Designing an antibody Fv against a cupin domain protein

The target is a cupin type-2 domain-containing protein from Actinomycetes: MTETPRRVADSTDFARVPPASGSAWRLDSPARDLDANIIALTPGDTIDRHNGPALDVLIHVISGSGVLATDDEDIALSPGAIVWLPRRTPRAFTACEHGLSYLSVHQRKPGLSIGIAPPQ

The starting Fv, numbered sequentially along each chain, is: VH: QVQLVQSGAEVKKPGASVKVSCKASGYTKRILSTNWVRQAPGQGLEWIGWIFRIVDDTKYNEKFKGRVTMTRDTSISTAYMELSRLRSDDTAVYYCATTERYHPWLLLYWGQGTLVTVSS VL: DIQMTQSPSSLSASVGDRVTITCKASQNIDNRLAWFQQKPGKAPKALIYSASSLLSGVPSRFSGSGSGTDFTLTISSLQPEDFATYYCQQLRSDSITFGQGTKLEIK

Computed backbone of the complex, before any changes:
Amino acid sequence: MTETPRRVADSTDFARVPPASGSAWRLDSPARDLDANIIALTPGDTIDRHNGPALDVLIHVISGSGVLATDDEDIALSPGAIVWLPRRTPRAFTACEHGLSYLSVHQRKPGLSIGIAPPQ
Amino acid sequence: QVQLVQSGAEVKKPGASVKVSCKASGYTKRILSTNWVRQAPGQGLEWIGWIFRIVDDTKYNEKFKGRVTMTRDTSISTAYMELSRLRSDDTAVYYCATTERYHPWLLLYWGQGTLVTVSS
Amino acid sequence: DIQMTQSPSSLSASVGDRVTITCKASQNIDNRLAWFQQKPGKAPKALIYSASSLLSGVPSRFSGSGSGTDFTLTISSLQPEDFATYYCQQLRSDSITFGQGTKLEIK
């Protein structure tokens, strides 16, 4: 393998209200064992309740604010928050009036598909 | 289940202010936001604004901006709406209504309403 | 803001009748629509969300349909307790808007 260490993104590029909801950035290293996305939600937009993947997910809030709803307790999202989501945990996101952007990271396993689209 | 109990009816003169309270009981941790909606006699429903439970975020209908303030006291599960510079056409029943975590814009639970009468 | 227009404004019907009420959105809201019932002197009560999903405890004679901009509430066999005013609410935008209401009266 000829992969070398490199800077792949700068989170400060995602510090403003996003122009559209969706995956704003994705890690695309060919020989990776992590999947990572920066997900953006415009003000008031939501990701409906869905079951999480069969993998644990780590989330880091970059900008904006919102609420992460779970079947247990809701979690306030603000810049700098780090949230661990155990595998298969149901979750929903609501972006507040200034929108929400967060980094999502999980293990990459062959043949496992995880929907990280904004409603996910 | 969430139950909402509002403060009692008020009679005010033009130019005064009114502050209506909305106390939640039951599964209050499932509340995402508290909305305020009014209904003038014989008229339809008019949204005033919302406040989130666990994040410091609000949104007001533009018609009421500058005259309305929404606050909350999470220690007693109570939301407040204050409307200033009252006019006779502010006479209405004022409802609080809450959304829950998985239906962020659905006004699912409603208080009994508070009649505010503005007369000279 | 998304404007919601209900039709008709009022409707007279008899117990046992089938009734339809329509709601039109000023823009596409997918299936993000709720229906409410309000009886005189009472707060509104949610009946249906996501255009067609009944809330718990709502009688099966209530049904909802539609998507995009055009939506319908149907009561398949009117009961005495169904005489009320009905409102739609869009669930697409965090700027909450309602239809103007449809008053359903006994003929």

Every structure and every verdict on binding here comes from computation, and none has been measured.

1. What happens with heavy-chain Leu32→Ile in CDR-H1 and Val55→Asn in CDR-H2? The candidate is far inferior by the score, so the starting design remains the baseline. Leu32 lies against the target's Val67 and Thr94, and Val55 against its Ala76 and Cys96. The mutant has no reliably modelled position on the target. A polar amide may suit this largely nonpolar patch poorly, but either mutation could be responsible.

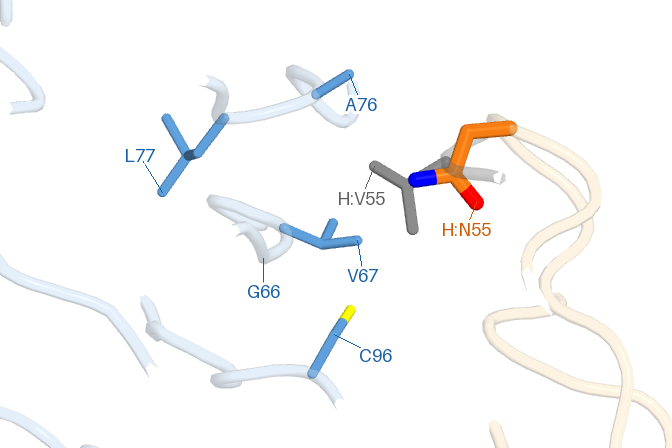
Heavy-chain Val55→Asn, with the old side chain gray, the new one orange, and target residues including Ala76 and Cys96 blue. Each close-up shows one of several predicted models, with close polar atoms joined by dashes; only those that persist from model to model count as bonds in the text.

2. How does heavy-chain Leu32→Gln fare alongside light-chain Asp30→Asn in CDR-L1? The modelled interaction gets stronger, and this becomes the baseline. Gln32 only grazes the target's Val67, Ala69, Asp74 and Thr94, while light-chain position 30 makes no lasting contact in either form. Heavy-chain Arg101 also loses touch with the target's Ala69. These contacts do not explain the gain, though removing a negative charge might help against an acidic target.

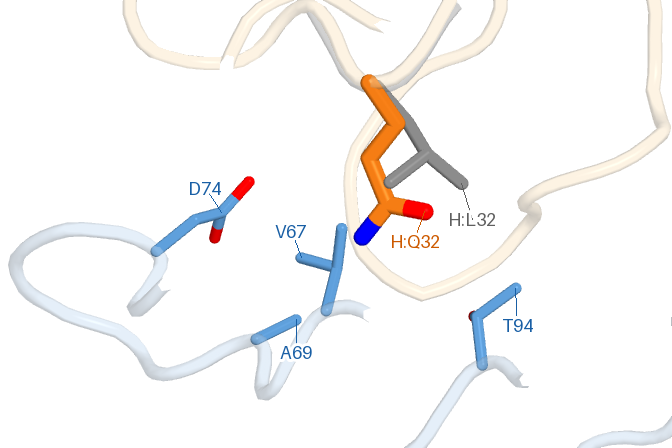
Heavy-chain Leu32→Gln near the target's Val67, Ala69, Asp74 and Thr94.

3. What about light-chain Arg32→Lys in CDR-L1 with Leu91→Ala in CDR-L3? The pair outperforms the baseline in silico and is carried forward. Lys32 keeps arginine's salt bridge to the target's Asp48 but gives up a hydrogen bond to its Thr46. Neither residue at position 91 steadily engages the target. The hydrogen bond seems dispensable, but the source of the improvement is unclear.

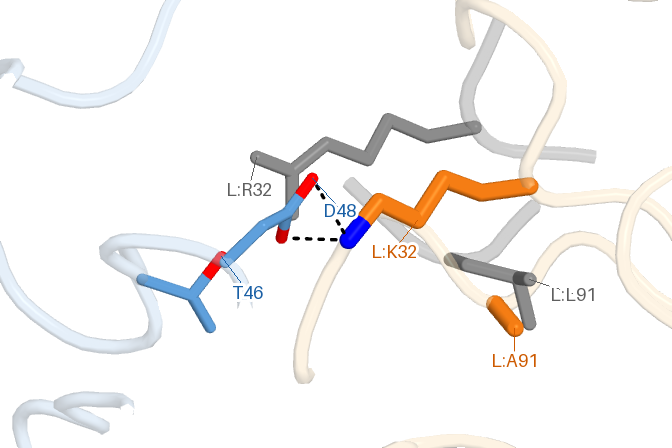
Light-chain Arg32→Lys and Leu91→Ala, with the target's Thr46 and Asp48.

4. What follows from heavy-chain Phe52→Met in CDR-H2 and Tyr102→Ser in CDR-H3? They are expected to reduce affinity sharply, and both are dropped. Phe52 covers the target's Val67, Thr94 and Cys96, whereas methionine reaches only Cys96. Tyr102 rests against the target's Arg49, Ala69, Thr70 and Ala92, and hydrogen-bonds to the Thr70 and Asp71 backbone and the Asp71 side chain. Serine, much shorter, keeps none of this. Both missing rings may contribute.

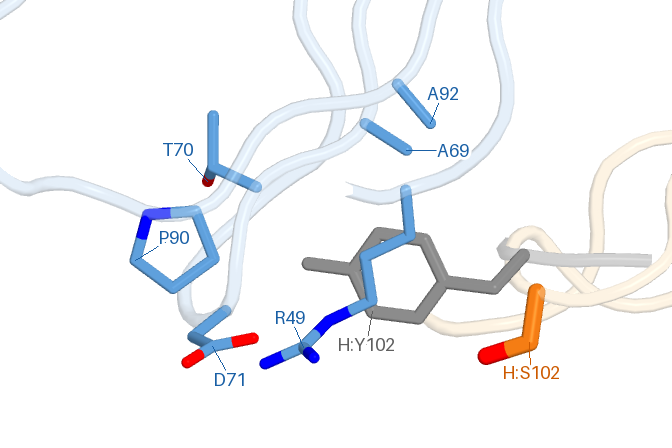
Heavy-chain Tyr102→Ser among target residues including Arg49, Thr70, Asp71 and Ala92.

5. Where do heavy-chain Thr58→Tyr and Lys59→Asn, neighbours in CDR-H2, take the design? It underperforms in silico, and the baseline stands. Position 58 merely brushes the target's Glu97 before and after. Asn59 still touches that glutamate but, being neutral, cannot reproduce lysine's salt bridge, which is the likeliest cost.

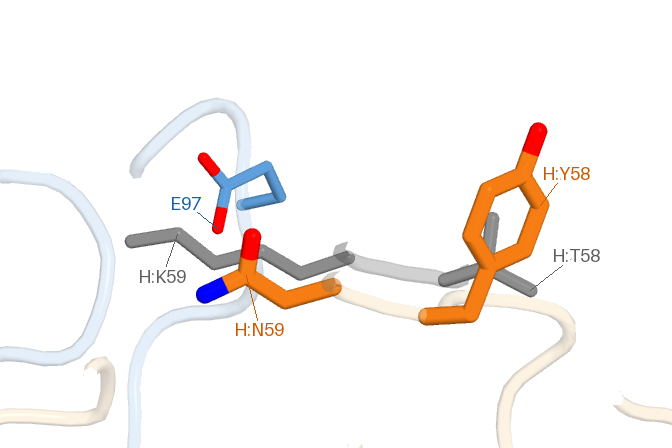
Heavy-chain Lys59→Asn and Thr58→Tyr beside the target's Glu97.

6. And if heavy-chain Lys59→Asn is paired with light-chain Arg92→Leu in CDR-L3? The modelled interaction gets weaker, so neither is kept. The bridge to the target's Glu97 disappears again. Leu92 just skims the target's Gly44, surrendering arginine's salt bridge to Asp45 and hydrogen bond to the Gln120 backbone. Two setbacks sharing Asn59 point toward a role for Lys59, although neither isolates it.

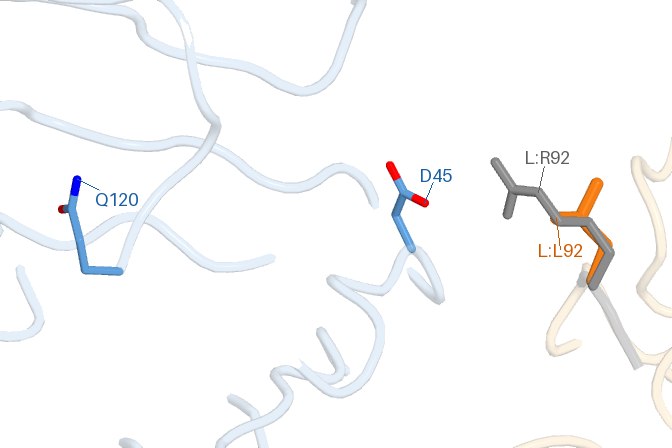
Light-chain Arg92→Leu with the target's Asp45 and Gln120.

7. What do heavy-chain Arg101→Val and Tyr102→Leu do in CDR-H3? By the score the result is far inferior, and it is discarded. Arg101 hydrogen-bonds to the backbone of the target's Thr70, Asp71 and Asp72, a loop that Tyr102 also holds. Valine and leucine side chains cannot form such bonds, which may be why the model finds no dependable arrangement for the complex.

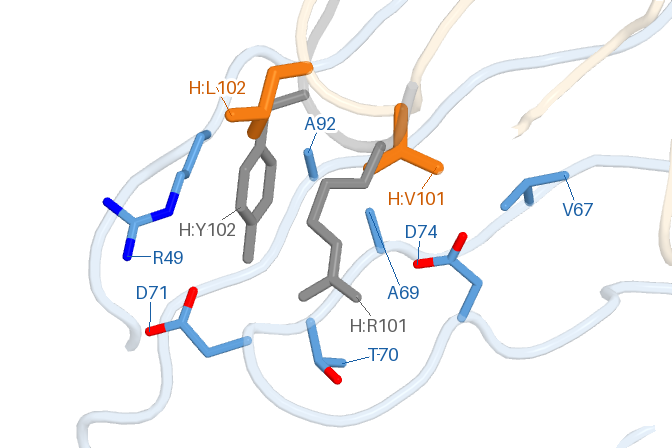
Heavy-chain Arg101→Val and Tyr102→Leu near target residues including Ala69, Thr70, Asp71 and Asp74.

8. How does CDR-H2 respond to heavy-chain Asp56→Pro and Thr58→Lys? The pair is expected to enhance affinity and joins the baseline. Position 56 has no persistent target contact either way, and Lys58, like threonine, only brushes the target's Glu97. Between them, however, heavy-chain Asp57 gains a hydrogen bond to the target's Ser65. Proline may favor a useful loop shape, and the more positive charge may suit the nearby glutamate.

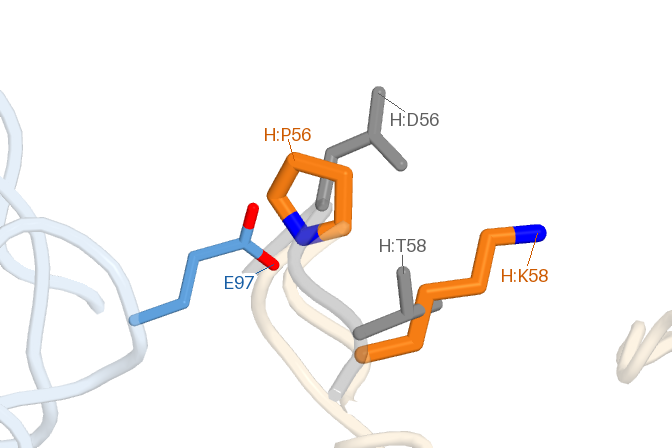
Heavy-chain Thr58→Lys and Asp56→Pro, with the target's Glu97.

9. What is the effect of heavy-chain Gln32→His with Arg101→Gln? The modelled interaction becomes much weaker, leaving the baseline in place. Gln32, which by now hydrogen-bonds to the target's Asp74, gives way to a histidine lying against Val67 and Thr94. Gln101 bonds to the target's Asp74 and Thr70 backbone but lets go of Asp71 and Asp72. Arginine's long reach and multiple donors probably fit this acidic loop better, though His32 may share the blame.

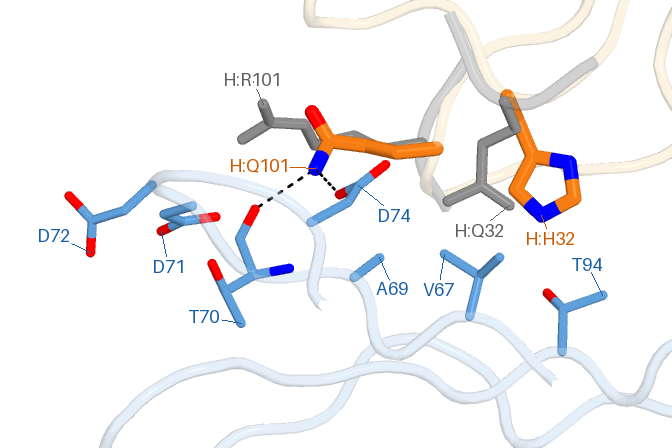
Heavy-chain Arg101→Gln and Gln32→His with target residues including Thr70, Asp71, Asp72 and Asp74.

10. What comes of heavy-chain Asp57→Arg in CDR-H2 and Pro104→Gln in CDR-H3? This candidate underperforms in silico and is set aside. Arg57 trades the bond to the target's Ser65 for a salt bridge to Glu97 and a hydrogen bond to His98. Gln104 leaves the target's Thr94 for Thr46 and bonds to the Ile47 and Phe93 backbone. The added contacts do not account for the decline; losing the Ser65 bond or proline's rigidity might outweigh them.

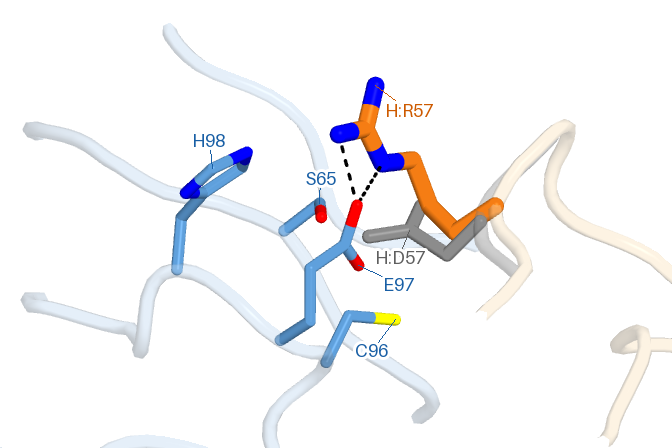
Heavy-chain Asp57→Arg with the target's Ser65, Cys96, Glu97 and His98.

11. How do light-chain Arg92→Lys and Asp94→Ala play out in CDR-L3? The candidate is superior by the score and becomes the baseline. Lys92 loses the salt bridge to the target's Asp45, and both new residues make only glancing contact around its Gly44. That bridge is evidently not essential. Asp94 sat near the target's Glu97 in earlier models, so relief of charge repulsion is a possible, unproven explanation.

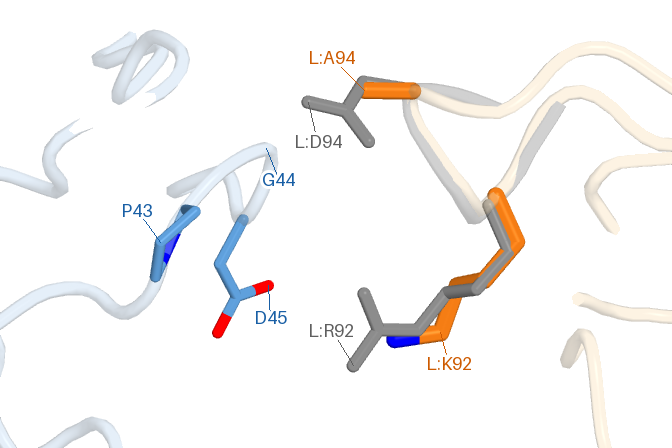
Light-chain Asp94→Ala and Arg92→Lys beside the target's Pro43, Gly44 and Asp45.

12. What happens when heavy-chain Val55→Thr accompanies Trp105→Glu in CDR-H3? The candidate underperforms badly in silico, and neither mutation stays. Thr55 preserves valine's contact with the target's Ala76. Trp105, though, lies across the target's Gly44 and Thr94 and hydrogen-bonds to the Gly44 backbone. Glutamate loses all this and puts a negative charge near the target's Asp48, making it the likelier cause.

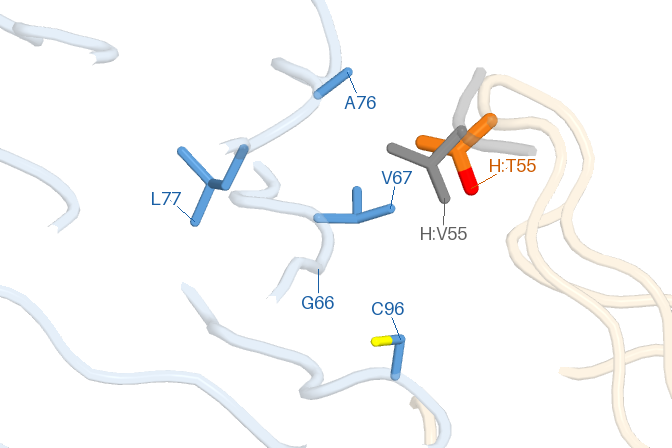
Heavy-chain Val55→Thr near target residues including Val67, Ala76 and Cys96.

13. What about heavy-chain Gln32→Leu, the starting residue, together with Asp57→Ser? These are expected to reduce affinity and are not adopted. Leu32 touches the target's Val67 but cannot hydrogen-bond to its Asp74. Ser57 stays against the target's Cys96 while switching its hydrogen bond from Ser65 to Glu97. Either of the lost bonds could matter.

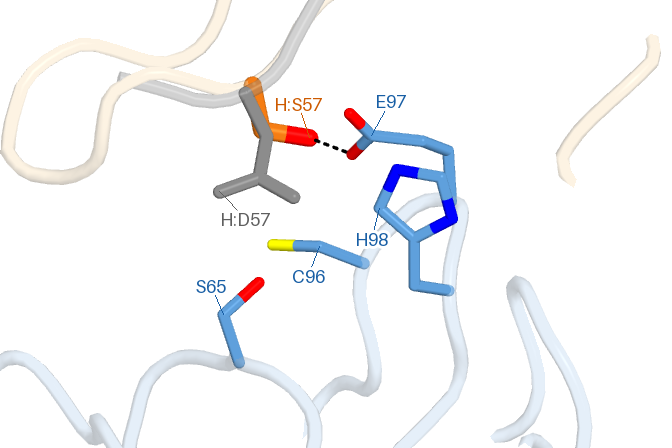
Heavy-chain Asp57→Ser with the target's Ser65, Cys96, Glu97 and His98.

14. How does the design fare with heavy-chain Lys58→Thr and Tyr102→Phe? The modelled interaction weakens, and the baseline holds. Position 58 remains at the fringe of the target's Glu97. Phe102 retains the ring's contacts with the target's Arg49, Ala69, Thr70 and Ala92, but the hydrogen bonds to Thr70 and Asp71 vanish. This suggests that tyrosine's hydroxyl matters, although undoing Lys58 may also contribute.

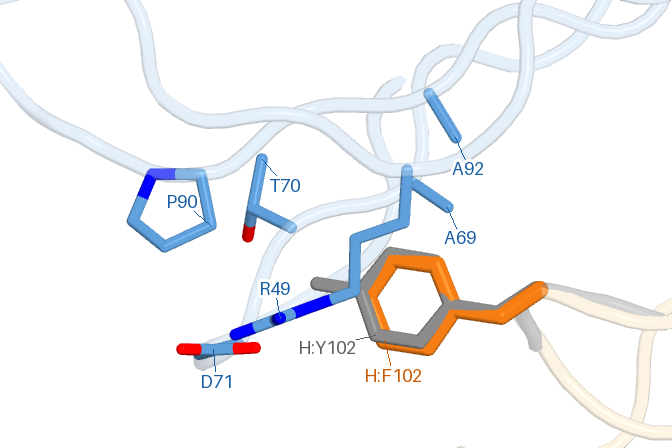
Heavy-chain Tyr102→Phe among target residues including Arg49, Thr70, Asp71 and Ala92.

The best design is candidate 11, far superior to the start by the score and with a confidently predicted interface. It carries heavy-chain Gln32, Pro56 and Lys58, and light-chain Asn30, Lys32, Ala91, Lys92 and Ala94.

Its sequence is: VH: QVQLVQSGAEVKKPGASVKVSCKASGYTKRIQSTNWVRQAPGQGLEWIGWIFRIVPDKKYNEKFKGRVTMTRDTSISTAYMELSRLRSDDTAVYYCATTERYHPWLLLYWGQGTLVTVSS VL: DIQMTQSPSSLSASVGDRVTITCKASQNINNKLAWFQQKPGKAPKALIYSASSLLSGVPSRFSGSGSGTDFTLTISSLQPEDFATYYCQQAKSASITFGQGTKLEIK

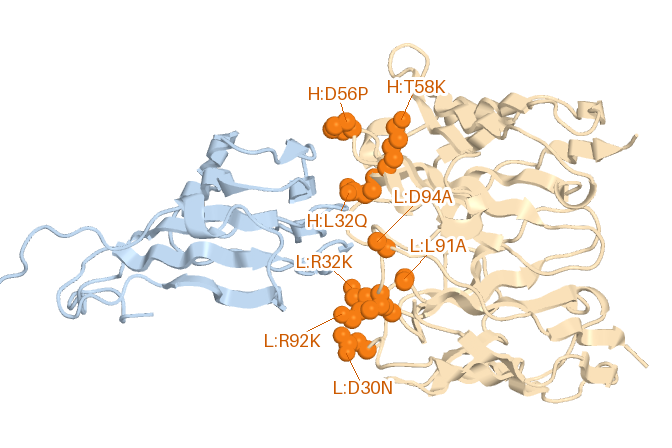
The whole final complex, with the target pale blue, the binder pale orange, and side chains that differ from the start as orange spheres.

So what does this target want? The predictions favor an interface carried mainly by the heavy chain. In CDR-H3, that means Arg101 and Tyr102 donating hydrogen bonds to the target's Thr70–Asp72 loop, with Pro104 and the broad ring of Trp105 over its Thr94. In CDR-H2, it means nonpolar Phe52, Ile54 and Val55 covering the target's Val67, Ala76 and Cys96.

Around that core, the favored design sets positive side chains against target acids: heavy-chain Lys29 with Glu73, heavy-chain Lys59 with Glu97, and light-chain Lys32 with Asp48. Heavy-chain Gln32 and Asp57 add hydrogen bonds to the target's Asp74 and Ser65.

With every mutation tested in a pair, individual roles remain inferences. Still, the predictions favor keeping the aromatic rings, the tyrosine hydroxyl and the charges at heavy-chain positions 59 and 101, and avoiding acidic side chains at the rim that face the target's own acids without a bonding partner.